The target is a secreted protein with this sequence: MKRIGLLIAALAAFHATASSPQAWAESERAMRAACLKASGLKNARVEGDIIHYGDDVGYSALFIGGRYPQPFMKNQPGRELCLYQRATQKAAVQAMEGD

The starting binder is an antibody Fv with heavy (HC) and light (LC) chains: VH: QVQLVQSGAEVKKPGSSVKVSCKASGYTFTDDFISWVRQAPGQGLEYLGIIDPDDGDANYNEKFKGRVTITADKSTSTAYMELSSLRSEDTAVYYCARFNLDEKGIPEGMDVWGQGTMVTVSS VL: DVVMTQSPLSLPVTLGQPASISCRSSQSLLFLYGTTSLYWFQQRPGQSPRRLIYKVSNRASGVPDRFSGSGSGTDFTLKISRVEAEDVGVYYCMQLTTPPYTFGQGTKLEIK

Numbering runs sequentially along each chain, and residues without HC or LC belong to the target. Every structure and outcome here is computed, and none is measured.

The site has two parts. One runs from Y68 to K74, with helical P71, F72 and M73 between loop residues. The other comprises strand residues Q94 and A95 and loop residues M96 and E97. Initially, the HC loops meet P71, F72 and K74, LC CDR3 lies along P69 to P71, and LC CDR1 spans both parts.

Trial 1. Should you prioritize LC P99L when choosing which binders to make?

Result: Yes, predicted binding rises, and this variant becomes the current lead. The CDR3 leucine rests against P69 and Q70, as proline does. Elsewhere, HC D57 reaches P71, and hydrogen bonding to Q94 passes from LC F31 to LC S28 and LC L30. The gain may reflect this resettling, though some packing on Y68 and Q70 is lost.

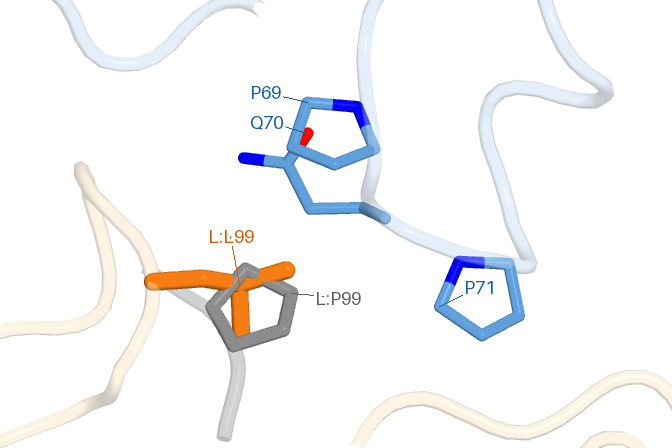
LC P99L beside P69, Q70 and P71, with the old side chain gray, the new one orange and target residues blue. These views use one predicted model apiece and draw its polar contacts as dashes; a bond that most other predictions lack is treated as absent in the text.

Trial 2. Is the LC T97M + LC Y101F variant a poorer predicted binder than the current lead?

Result: No, it is predicted to bind better, and both mutations are carried forward. LC M97 keeps the backbone hydrogen bond to Q70. LC Y101 only grazes Q70 and F72, whereas phenylalanine, lacking the hydroxyl, packs against F72. LC L32 also gains contact with A95 and M96. A less polar ring plausibly suits F72, but neither mutation is tested alone.

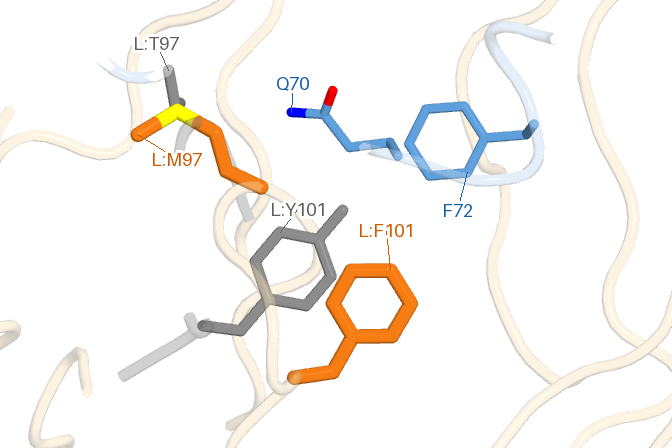
LC T97M + LC Y101F with target Q70 and F72.

Trial 3. Does HC D52W + LC F31V raise predicted binding?

Result: It doesn't; it lowers it sharply, and no reliable pose emerges. In the current lead, HC D52 forms a salt bridge from CDR2 to K74, while LC F31 in CDR1 lies against Y68, M73 and A95. Tryptophan removes the charge and valine shortens the hydrophobic reach, so either could be responsible.

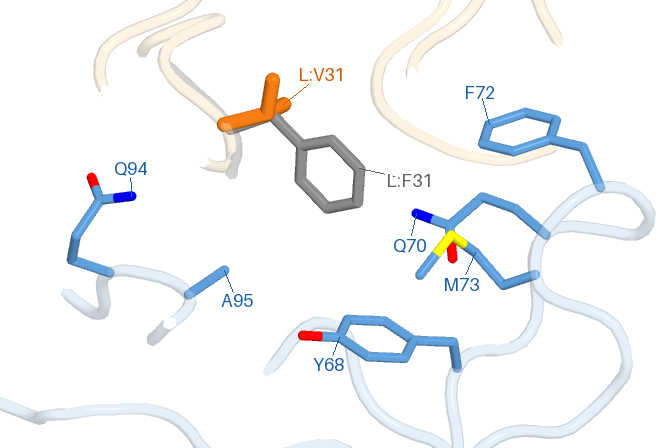
LC F31V laid onto the earlier pose, among target Y68, Q70, F72, M73, Q94 and A95.

Trial 4. Does HC F33I deserve priority?

Result: Not particularly; predicted binding is about the same, and the current lead stays. The CDR1 phenylalanine touches P71 and F72, while isoleucine keeps only F72. New contacts from HC I50 to F72 and HC D57 to P71 may compensate.

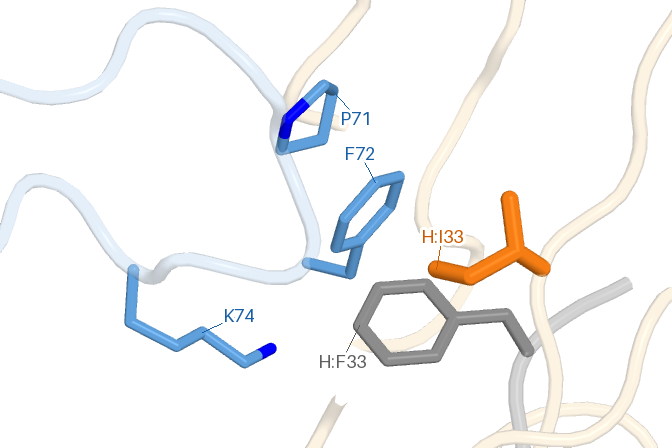
HC F33I near target P71, F72 and K74.

Trial 5. Is the HC P107L variant expected to bind more poorly than the current lead?

Result: Yes, far more poorly. The CDR3 proline sits against F72, and with leucine the complex cannot be placed confidently. Since leucine is also hydrophobic, proline's compact shape or its restraint on the backbone probably matters.

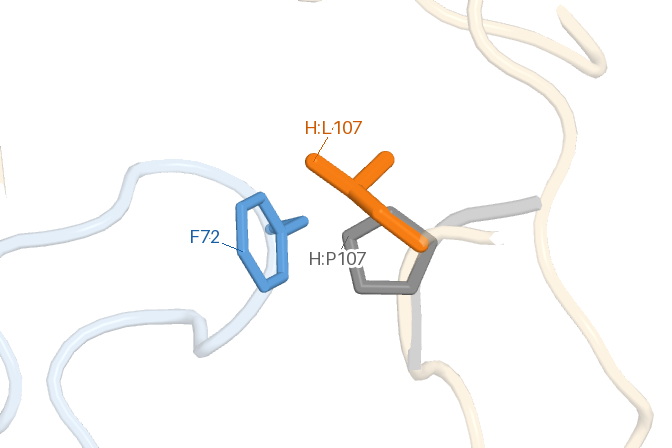
HC P107L beside target F72.

Trial 6. Can you say whether LC L30K raises binding?

Result: It doesn't; predicted binding is flat, so the mutation is left behind. The CDR1 leucine leans on Q94, which lysine hardly reaches. That packing seems to contribute little.

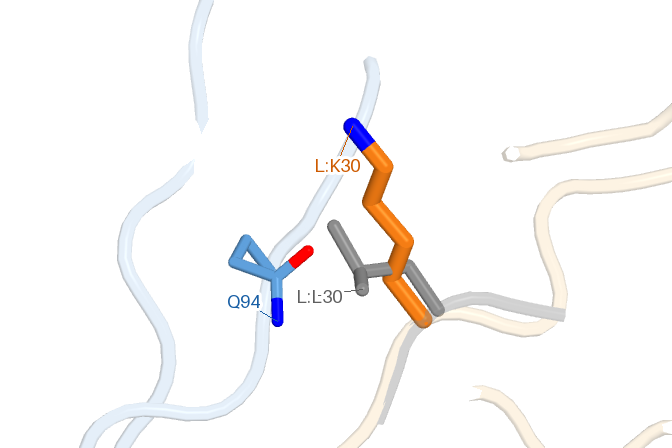
LC L30K beside target Q94.

Trial 7. Should you prioritize HC N59Y + LC Y33R + LC L96W?

Result: No, set it aside; predicted binding falls. HC Y59 still meets P71, LC R33 retains E97 and adds a backbone hydrogen bond to it, and LC W96 turns a glancing touch on F72 into packing. However, LC F31 trades A95 for F72, LC L32 loses M96, and LC L99 loses P69. Added bulk may displace useful neighbors, though no single mutation can be blamed.

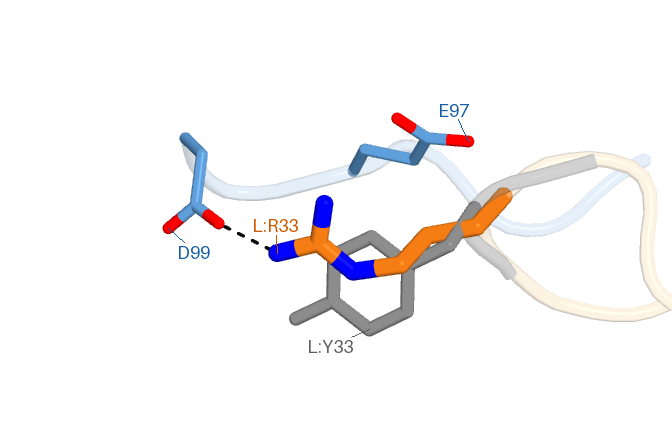
LC Y33R with target E97 and D99.

Trial 8. Does HC D52Q + HC G105V + HC P107E make a poorer binder than the current lead?

Result: Yes, it is predicted to be much poorer, with no dependable pose. Glutamine cannot keep the salt bridge to K74. Valine adds bulk where the CDR3 glycine skims F72 and M73, and glutamate puts a charge where proline meets F72. Any of these could hurt.

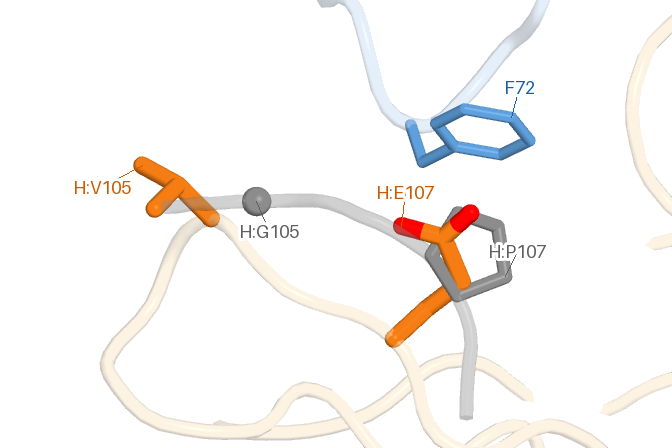
HC G105V + HC P107E overlaid on the earlier pose, near target F72.

Trial 9. Does HC L101K + HC P107L + LC M97H raise binding?

Result: It doesn't; predicted binding drops steeply, and the pose is uncertain. HC L101 and HC P107 both press on F72 in the current lead, and LC M97 makes a backbone hydrogen bond to Q70. HC P107L is damaging alone, so this trial says little about the other two mutations.

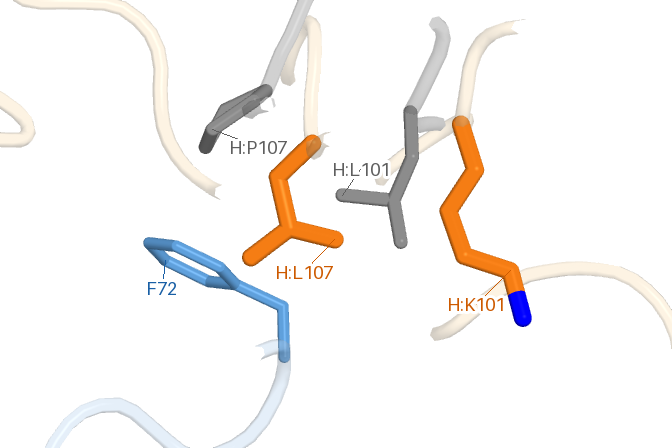
HC L101K + HC P107L placed on the earlier pose, beside target F72.

Trial 10. Would you put HC N59F + LC F31S + LC L99R high on your list?

Result: No, predicted binding falls a long way, leaving no trustworthy pose. The mutations replace the HC asparagine at P71, the LC ring against Y68, M73 and A95, and the LC leucine at P69. Small, polar serine seems ill suited to replace that ring, but its effect is not isolated.

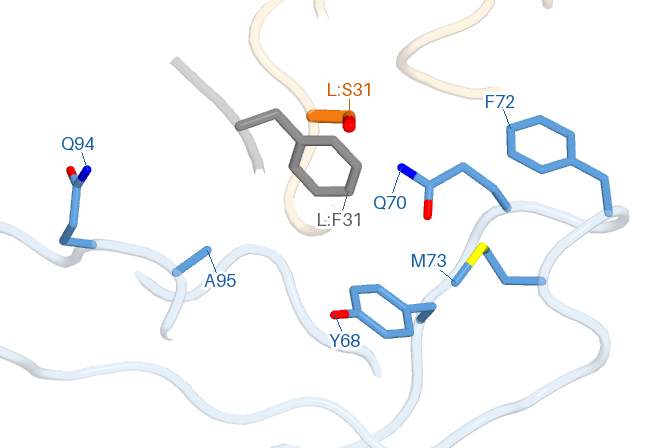
LC F31S among target Y68, Q70, F72, M73, Q94 and A95.

Trial 11. Is the LC F31L variant a poorer binder than the current lead?

Result: Yes, it is predicted to be far poorer, and its placement is unresolved. Leucine preserves hydrophobic character, which suggests that the patch formed by Y68, M73 and A95 needs the size or flat aromatic face of phenylalanine. The variants containing valine and serine here fit that reading.

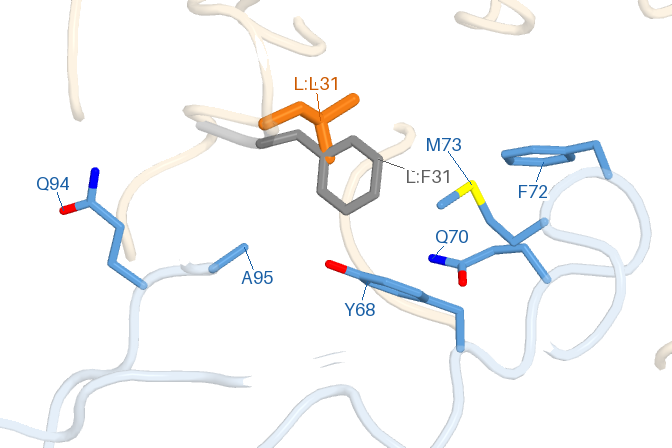
LC F31L with target Y68, Q70, F72, M73, Q94 and A95.

Trial 12. Does HC I50V raise binding?

Result: It doesn't; computed binding stays level, and the current lead stands. Both side chains reach P71 from CDR2, so isoleucine's extra carbon appears dispensable.

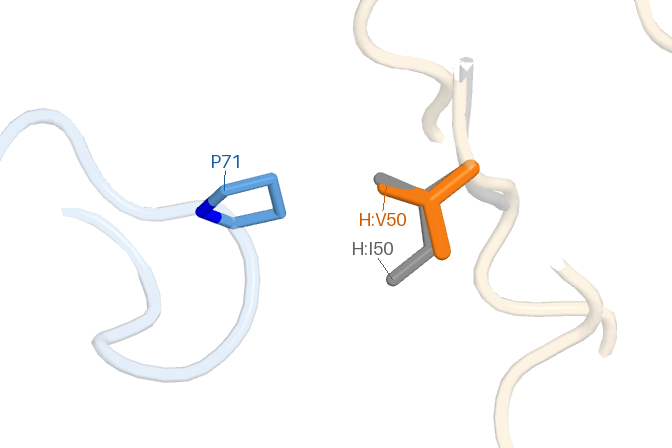
HC I50V beside target P71.

Trial 13. Is there reason to prioritize HC F33I + HC N59D?

Result: No particular reason; predicted binding is essentially unchanged, and neither mutation is kept. HC I33 again holds F72 but gives up P71, while HC D59 meets P71 as asparagine does. HC F99 loses F72, perhaps offset by HC I50 reaching F72 and HC D57 reaching P71.

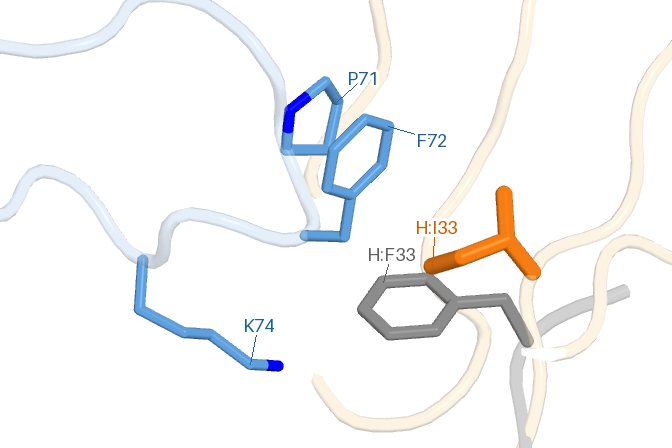
HC F33I with target P71, F72 and K74.

Trial 14. Is the HC N100D + LC S37L + LC L99P variant a poorer binder than the current lead?

Result: No, it is a better predicted binder and becomes the current lead. HC position 100 has no stable target contact before or after, and LC position 37 goes from none to just brushing F72. The restored LC P99 keeps P69 and adds Q70. Elsewhere, K74 gains a salt bridge from HC D57 and packing from HC F33, while LC F31 reaches Q70.

The first two mutations may act indirectly by shaping the loops, but the credit cannot be divided. Since leucine is favored at LC position 99 in trial 1, this does not show that proline is better in itself.

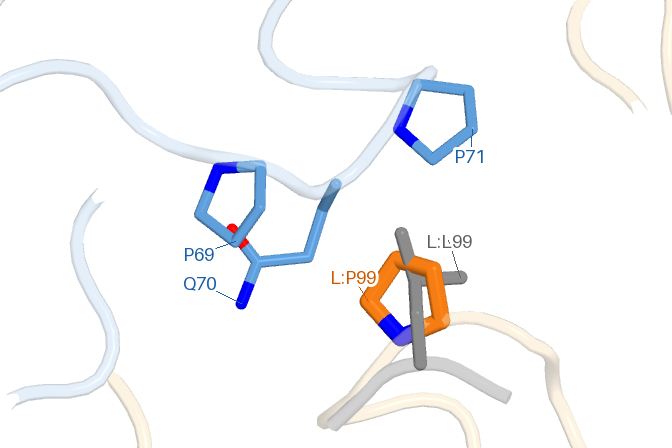
LC L99P beside target P69, Q70 and P71.

Trial 15. Can you say whether LC L30H raises binding?

Result: It doesn't; predicted binding is flat, and leucine stays. Histidine keeps the packing against Q94 and adds a hydrogen bond, which may only repay the cost of displacing water. As with lysine, the side chain here seems to matter little.

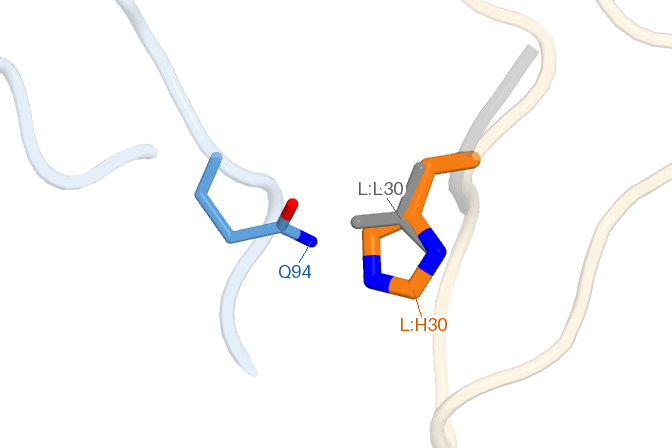
LC L30H beside target Q94.

Trial 16. Should you prioritize HC P107M?

Result: No, predicted binding falls sharply. Methionine still touches F72, but HC F99 and HC L101 both lose that ring, and HC F33 loses K74. Together with the leucine variant, this suggests that proline holds CDR3 in a shape that lets its neighbors pack.

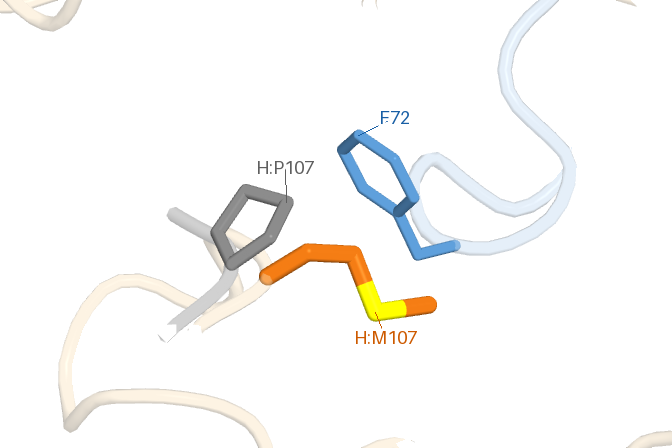
HC P107M beside target F72.

The best design overall comes from trial 14 and differs from the start by HC N100D + LC S37L + LC T97M + LC Y101F. It is predicted to bind far better than the start, with moderate confidence in the modelled interface.

Its sequence is: VH: QVQLVQSGAEVKKPGSSVKVSCKASGYTFTDDFISWVRQAPGQGLEYLGIIDPDDGDANYNEKFKGRVTITADKSTSTAYMELSSLRSEDTAVYYCARFDLDEKGIPEGMDVWGQGTMVTVSS VL: DVVMTQSPLSLPVTLGQPASISCRSSQSLLFLYGTTLLYWFQQRPGQSPRRLIYKVSNRASGVPDRFSGSGSGTDFTLKISRVEAEDVGVYYCMQLMTPPFTFGQGTKLEIK

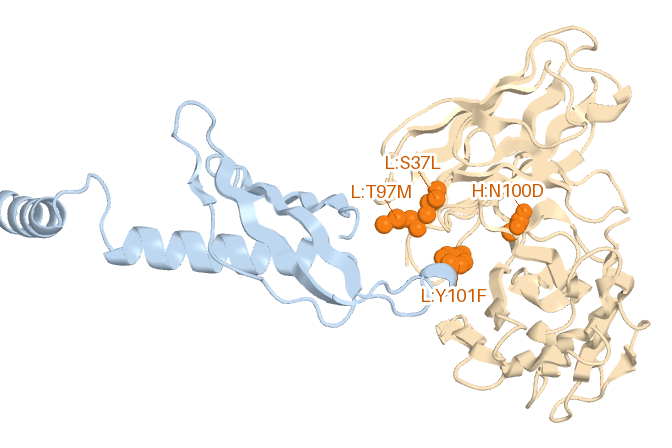
The whole final complex, with the target pale blue, the binder pale orange and side chains that differ from the start as orange spheres.

For this target, the predictions favor a hydrophobic enclosure around F72, built from HC F33, HC F99, HC L101, HC P107, LC F31 and LC F101. The clearest preferences are for proline at HC 107 and phenylalanine at LC 31, which also covers Y68 and M73. The best design meets K74 with acidic HC D52, HC D55 and HC D57, although none is tested alone. It also holds Q70 through a backbone hydrogen bond from LC M97 and lays hydrophobic LC L32 along A95 to E97.

There is more freedom at LC 30, which accepts lysine or histidine, and at HC 33, HC 50 and HC 59, which tolerate isoleucine, valine and aspartate respectively. The predictions argue against replacing HC P107 or shrinking LC F31, even with another hydrophobic residue. More tentatively, they discourage removing the charge at HC D52 or adding several bulky side chains at once.